The target is an ACB domain-containing protein from Streptomyces.

Target sequence: MSVGLDNPEFAQAAENIKRLTDTPDTDTRLKLYAYFQQAIIGDASTHAPAGTLDFAAKAKWHAWNEVRGMDQSEATLKYIELAKAVLQR

Starting binder: DEEEEDDEIERRLEEILPILKRILRDAKNDKGGGHSPAWDFFIEFLADIIHHLEEILRRRRKKQ

Co-folded model of the target and the binder:
Amino acid sequence: MSVGLDNPEFAQAAENIKRLTDTPDTDTRLKLYAYFQQAIIGDASTHAPAGTLDFAAKAKWHAWNEVRGMDQSEATLKYIELAKAVLQR
Amino acid sequence: DEEEEDDEIERRLEEILPILKRILRDAKNDKGGGHSPAWDFFIEFLADIIHHLEEILRRRRKKQ
């Protein structure tokens, strides 16, 4: 199975997000970010993002770090499932 | 080997970043997709990913 952007279903799911009529809630947005990053790169970096004034970026890093160890194929599927669930609203 | 994995990550980032930048640029040029809260979320989401990955790449290049 292809992972991340090499997976056409994943790439389409990411593209489809811009068709939402409403913004997903904060937890859903963080999960989308975390699964997306895990699917394309794998584990979060050991360093939090630079910029102490950017606590939103730190929240996203923490969400990504919570899925540390999830392989890229599982993260790819998780992203697709969550994006489809959000789009089904 | 951890060192080889780090080099592979850097090369993967160099491959992925132009693709993401293209997707972001195309989305911004999409006249039909602008100005909804969900479209704004997608743009911010993708821009944040690109910024974070660029920071990772810059730090790894400086470490050399």
């Amino acid at each position: 199975m292809s992972v991340g952007l090499d997976n056409p279903e994943f790439a389409q799911a990411a593209e489809n997000i811009k068709r939402l009529t409403d913004t997903p809630d904060t937890d859903t947005r963080l999960k989308l970010y975390a699964y997306f990053q895990q699917a394309i790169i794998g584990d979060a970096s050991t360093h939090a993002p630079a910029g102490t004034l950017d606590f939103a970026a730190k929240a996203k890093w923490h969400a990504w770090n919570e899925v540390r160890g999830m392989d890229q194929s599982e993260a790819t599927l998780k992203y697709i499932e969550l994006a489809k669930a959000v789009l089904q609203r | 080997d951890e060192e080889e994995e780090d080099d592979e990550i850097e090369r993967r980032l160099e491959e992925i970043l132009p693709i993401l930048k293209r997707i972001l640029r195309d989305a911004k040029n999409d006249k039909g997709g602008g100005h909804s809260p969900a479209w704004d979320f997608f743009i911010e989401f993708l821009a944040d990913i690109i910024h974070h990955l660029e920071e990772i790449l810059r730090r790894r290049r400086k470490k050399q």

All structures and binding effects described here are computed, not measured.

## Variant 1

With R12E, F45V and E55A in the binder, predicted affinity is lower than for the starting design. Neither sequence settles reliably on the target, so contacts cannot explain the drop. The start remains the working design.

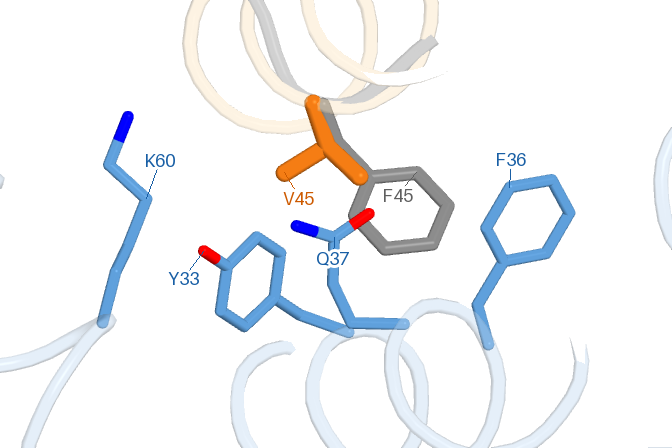
F45V near target Tyr33, Phe36, Gln37 and Lys60, with the old binder laid onto the new pose; in close-ups, old side chains are gray, new ones orange and target residues blue. Here and below, any dashes link polar atoms that lie close in one sampled model; the text counts only contacts that most of the models share.

## Variant 2

F42W and I56L leave predicted affinity about the same. Both changes, in binder helix 2, keep their positions hydrophobic. The binding mode is still uncertain, and neither is kept.

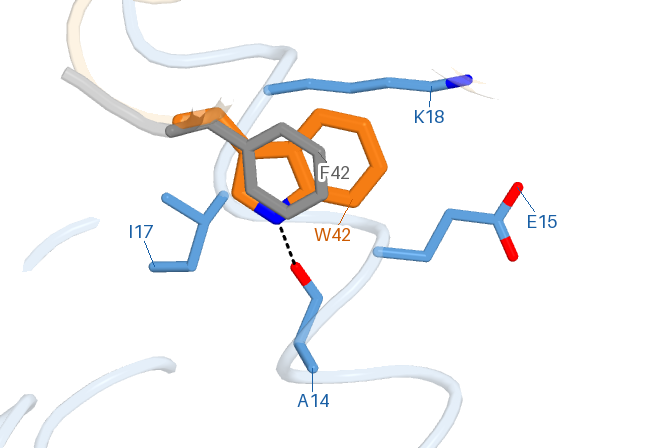
F42W with target Ala14, Glu15, Ile17 and Lys18.

## Variant 3

A27G is predicted to have little effect on binding. Removing this methyl group from helix 1 still yields no dependable placement, so the working design stands.

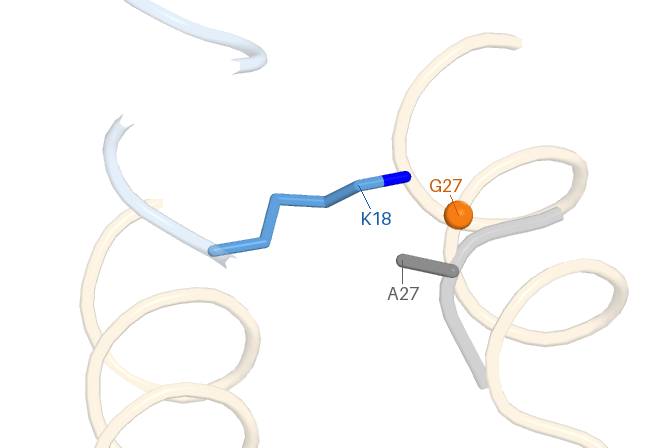
A27G with target Lys18.

## Variant 4

I9T, F42Y and I49A together are predicted to stabilize the complex greatly, and a defined interface appears. Binder Tyr42 rests against target Ala14 and Lys18, Ala49 grazes target Gln37 and Ile41, and Thr9 makes no lasting contact. Tyrosine may suit a partly exposed site beside a lysine, and alanine may let helix 2 sit closer, but no single change can be credited. This becomes the working design.

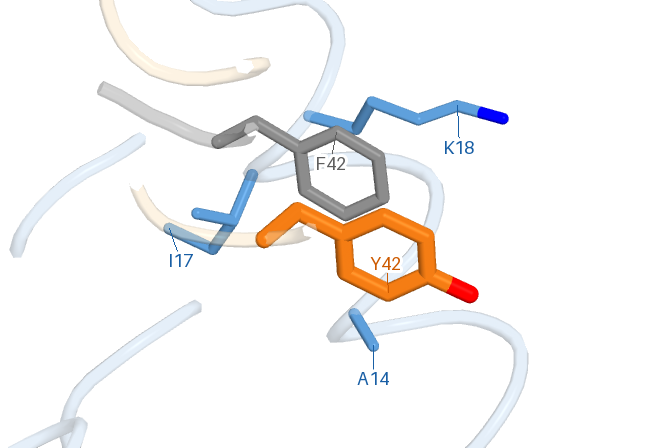
F42Y with target Ala14, Ile17 and Lys18.

## Variant 5

Predicted affinity is much lower with A38H. Binder Ala38, in helix 2, fits against target Lys18 and Leu20, whereas the histidine variant has no reliable placement. The site probably has too little room for a ring. Alanine stays.

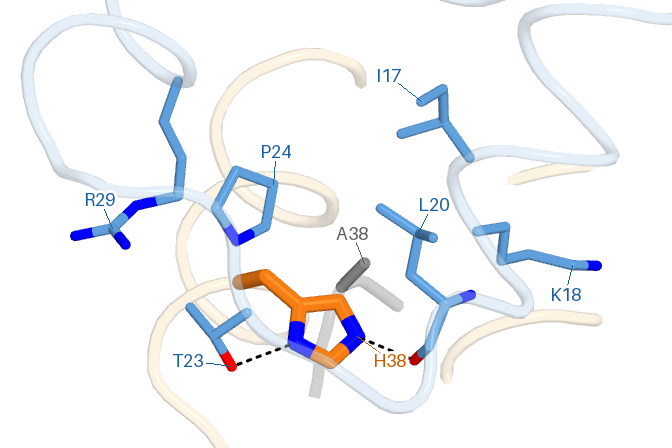
A38H with target Lys18, Leu20, Thr23 and Arg29.

## Variant 6

F41S with F45Y is predicted to impair binding severely. In the working design, Phe41 lies against target Thr23 and Arg29, while Phe45 meets target Leu32, Tyr33 and Phe36 and hydrogen-bonds through its backbone to target Gln37. The variant loses this defined arrangement. Either the missing ring at 41 or the added hydroxyl at 45 could be responsible, and both changes are dropped.

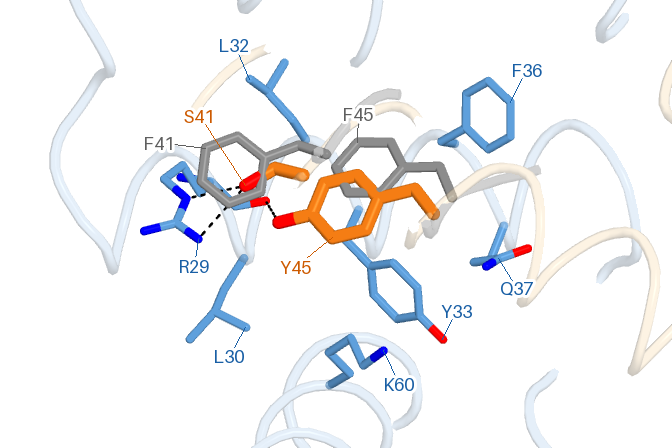
F45Y and F41S with target Arg29, Leu32, Tyr33, Phe36 and Gln37.

## Variant 7

Combining G34N, F41W and Y42E is predicted to destabilize the complex sharply, leaving its geometry uncertain. Binder Gly34 is a loop residue without steady target contact, but Phe41 and Tyr42 both pack at the interface. Tryptophan may crowd target Thr23 and Arg29, and glutamate may cover target Ala14 and Lys18 poorly despite the lysine's opposite charge. None is kept.

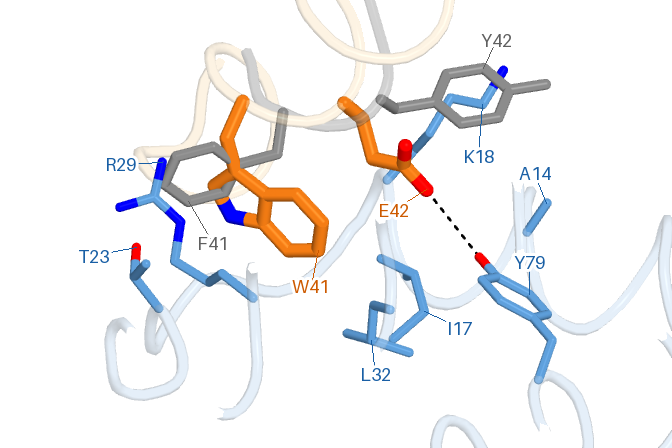
F41W and Y42E with target Ala14, Lys18, Thr23 and Arg29.

## Variant 8

A38P gives lower predicted affinity and is set aside. The proline still touches target Leu20 but trades target Lys18 for Thr21. Elsewhere, binder Ile23 leaves target Leu5, and binder Ser36 loses its hydrogen bond to the target Leu20 backbone. The rigid ring appears to shift the binder, again suggesting a tight fit at 38.

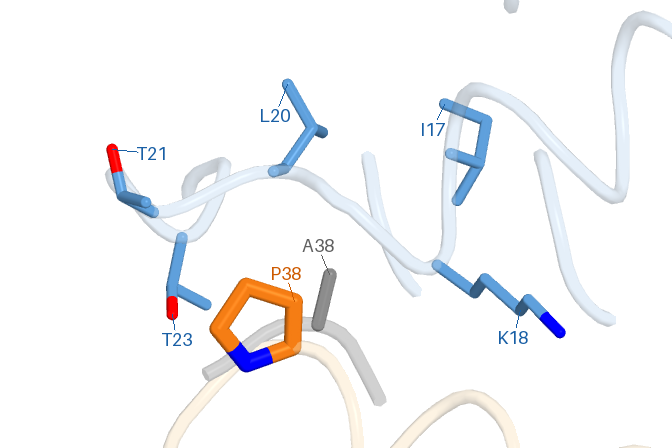
A38P with target Lys18, Leu20 and Thr21.

## Variant 9

L13Q, L20W and I56F are predicted to impair binding heavily, and no clear binding mode survives. In the working design, binder Leu20 packs against target Leu5 and Ile40, Leu13 skims target Ile40 and Ile41, and Ile56 brushes target Ile41. Two bulky rings and a polar amide may fit this aliphatic surface badly, or disturb the binder's own helix packing. All three are discarded.

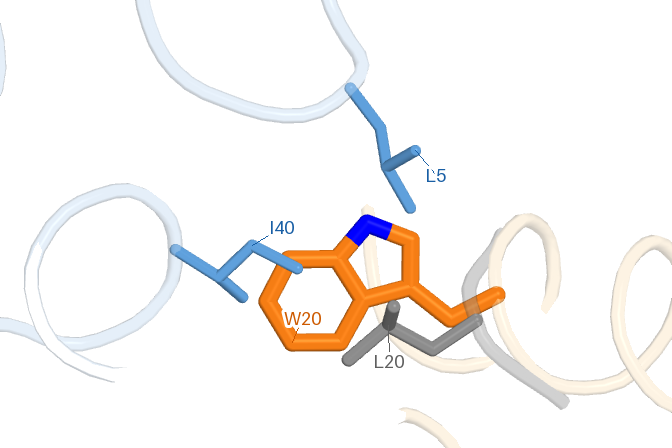
L20W with target Leu5 and Ile40.

## Variant 10

For L13I, G34S and S36E, predicted affinity is lower. Binder position 13 loses its light touch on target Ile40 and Ile41, and position 34 still makes no steady contact. Glu36 only grazes target Leu20 and Thr21, without serine's hydrogen bond; a carboxylate cannot donate one to a backbone carbonyl. Either loss may contribute, and the working design is unchanged.

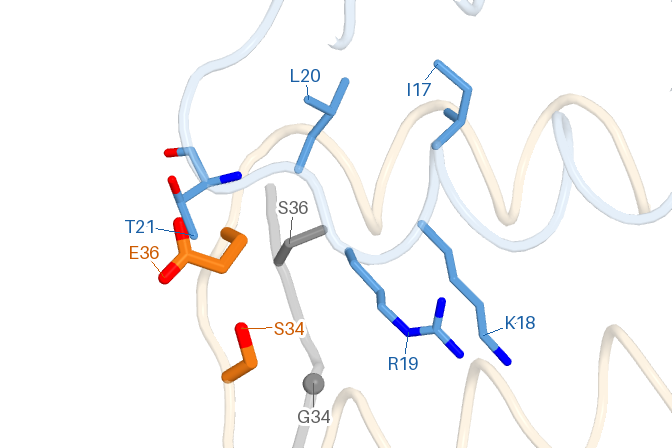
S36E and G34S with target Lys18, Arg19, Leu20 and Thr21.

## Variant 11

F45K and L46K are predicted to destabilize the complex strongly and are not kept. Binder Phe45 and Leu46 both pack against target Phe36, and with lysines there the placement becomes unreliable. Burying two positive charges on an aromatic patch is a likely cost.

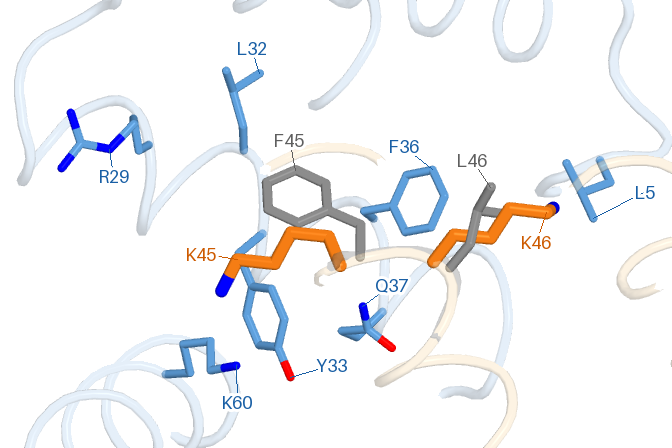
F45K and L46K near target Leu32, Tyr33 and Phe36, with the variant laid onto the earlier design's pose.

## Variant 12

Predicted affinity is far lower with D30P, S36E and F41K, so the working design stays. Binder Asp30 only brushes target Lys18, but proline could distort helix 1 there. Glu36 again removes the serine hydroxyl, and Lys41 replaces a ring with a positive charge beside target Arg29. With no trustworthy structure for the variant, these explanations cannot be separated.

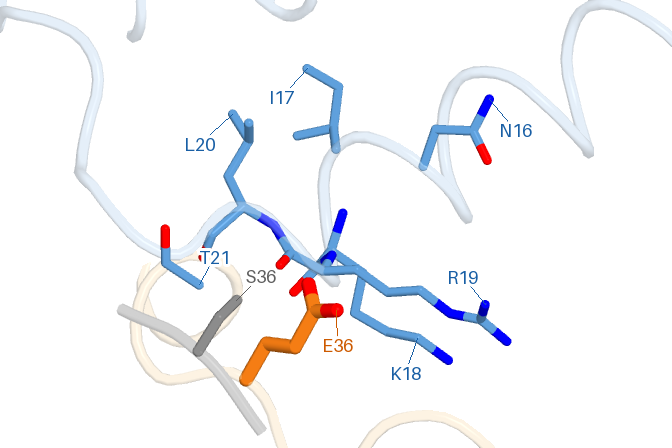
S36E near target Lys18, Arg19, Leu20 and Thr21, with the variant laid onto the earlier design's pose.

## Variant 13

The pair R12E and L53H is predicted to impair binding greatly. Binder Arg12 hydrogen-bonds to target Gln72 and Leu53 packs against target Ile41, but the variant has no settled interface. Glutamate lacks arginine's reach and hydrogen-bond donors, and histidine is a more polar partner for isoleucine, so either may matter. Both are dropped.

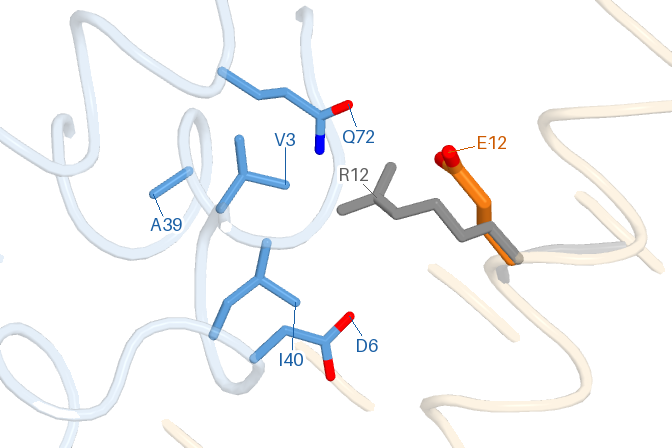
R12E near target Asp6, Ile40 and Gln72, with the variant laid onto the earlier design's pose.

## Variant 14

A38W, Y42E and F45S together give much lower predicted affinity and no dependable complex. They alter three successive turns of helix 2, which face target Leu20, Lys18 and Phe36. Tryptophan probably overfills the site that tolerated histidine poorly, while the other two changes remove packing surface. None carries forward.

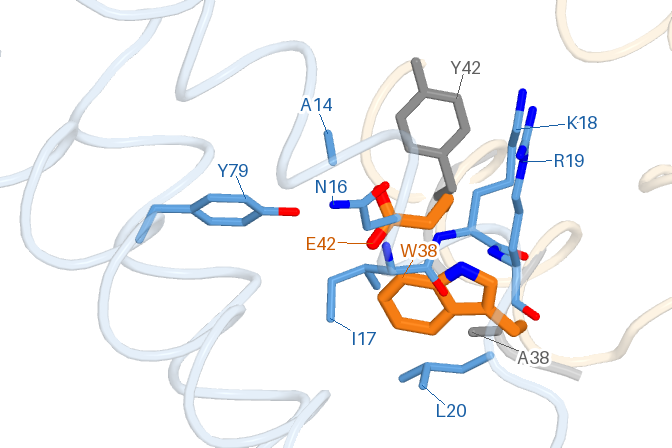
A38W and Y42E near target Ala14, Lys18 and Leu20, with the variant laid onto the earlier design's pose.

## Variant 15

F45T alone is predicted to improve binding. Binder Thr45 gives up target Leu32 but keeps the packing on Tyr33 and Phe36 and the backbone hydrogen bond to Gln37. Binder Ala38 gains a backbone hydrogen bond to target Thr23, while binder Leu20 loses target Ile40 and Phe41 loses target Thr23.

The compact side chain may let the helix settle differently. Valine and serine were tried here only alongside other changes, so they do not show whether small size is enough. Thr45 joins the working design.

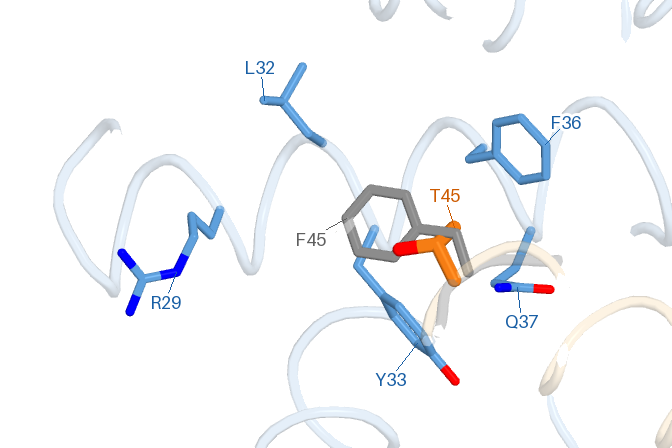
F45T with target Leu32, Tyr33, Phe36 and Gln37.

## Variant 16

D26E leaves predicted affinity essentially unchanged. Neither acid makes steady target contact from this helix 1 position, which fits the indifference to an extra methylene. Asp26 is retained.

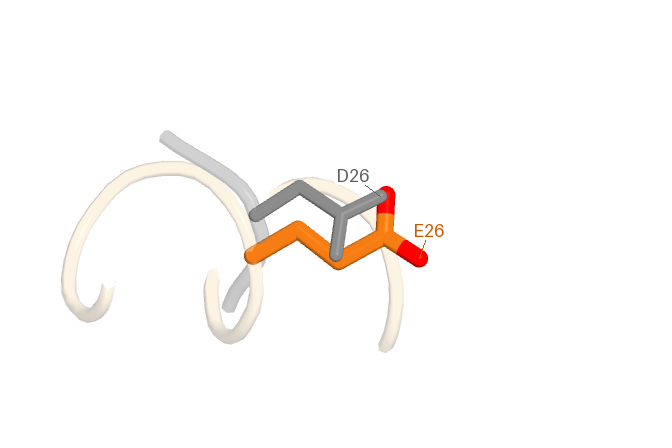
D26E, with no target residue close enough to be drawn.

## Variant 17

With E10I and H52R, predicted affinity is higher. Binder Arg52 keeps histidine's packing against target Ile41 and Trp64 and also reaches Ser45 in a target loop. Position 10 has no steady target contact before or after. Arginine's length offers a plausible explanation, though an indirect effect of Ile10 cannot be excluded. Both enter the working design.

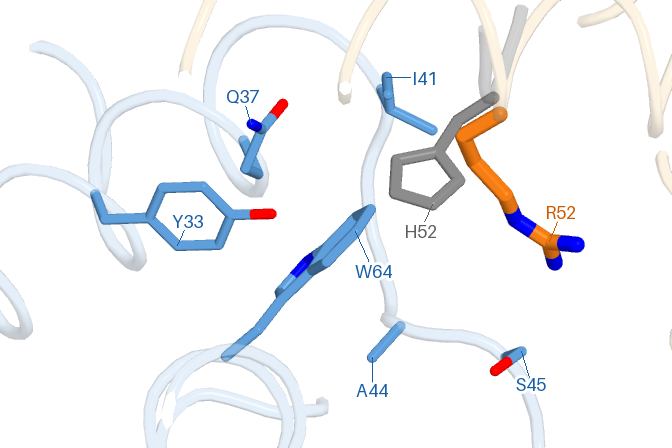
H52R with target Ile41, Ser45 and Trp64.

## Variant 18

E44F, L46A and L53S are predicted to destabilize the complex severely, and the binder's position becomes uncertain. Phenylalanine cannot form the salt bridge that binder Glu44 makes with target Lys60. The other two changes shorten the leucines that cover target Phe36 and Ile41. Any of these losses could matter, and the variant is discarded.

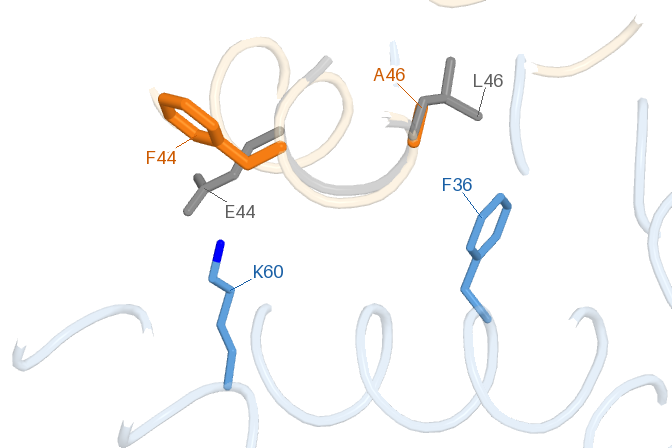
E44F and L46A with target Phe36 and Lys60.

## Variant 19

I23M, S36M and R60H are predicted to improve binding, and all three are kept. Binder Met23 packs against target Leu5 as isoleucine did, while Met36 and His60 make no steady target contact. The Ser36 hydrogen bond disappears, so it is evidently dispensable here.

Nearby, binder Ala38 loses its bond to target Thr23 but packs against target Lys18, and binder Trp39 gains a backbone-to-backbone hydrogen bond with that lysine. This resettling may explain the gain, though the change responsible is unknown.

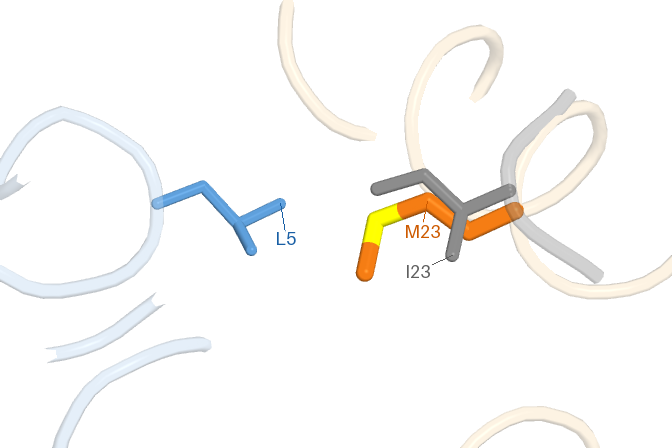
I23M with target Leu5.

## What the target wants

Variant 19 is the best design overall, with a well-defined computed interface and far higher predicted affinity than the start. It carries I9T, E10I, I23M, S36M, F42Y, F45T, I49A, H52R and R60H.

Final binder: DEEEEDDETIRRLEEILPILKRMLRDAKNDKGGGHMPAWDFYIETLADAIHRLEEILRRHRKKQ

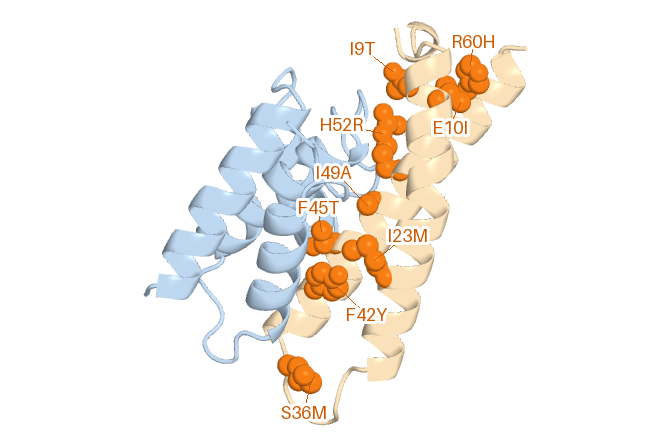
The whole final complex, with the target pale blue, the binder pale orange and side chains that differ from the start as orange spheres.

The predictions favor an interface carried mainly by binder helix 2. At one end they favor a small Ala38 against target Lys18 and Leu20, with aromatics around it: Trp39 on target Lys18 and Arg19, Phe41 on target Arg29 and Tyr33, and Tyr42 on target Ala14 and Lys18. In the middle, threonine is preferred to phenylalanine at binder 45, sharing target Phe36 with Leu46. Further along, binder Ala49 and Leu53 cover target Ile41, and the long Arg52 reaches target Ser45 and Trp64.

From helix 1, the flexible or branched hydrophobic side chains of Ile19, Leu20 and Met23 gather on target Leu5. Polar contacts complete the modelled interface. Binder Glu44 and Asp48 form salt bridges with target Lys60, Asp48 also hydrogen-bonds to target Tyr33, Arg12 bonds to target Gln72 and the Ile40 backbone, and Glu2 bonds to target Thr46.

The clearest thing to avoid is bulk or proline at binder 38. On evidence from combined changes only, the predictions also disfavor charges at 41, 42, 45 and 46, polar residues at 53, tryptophan at 20, glutamate at 12 or 36, and loss of the acid at 44.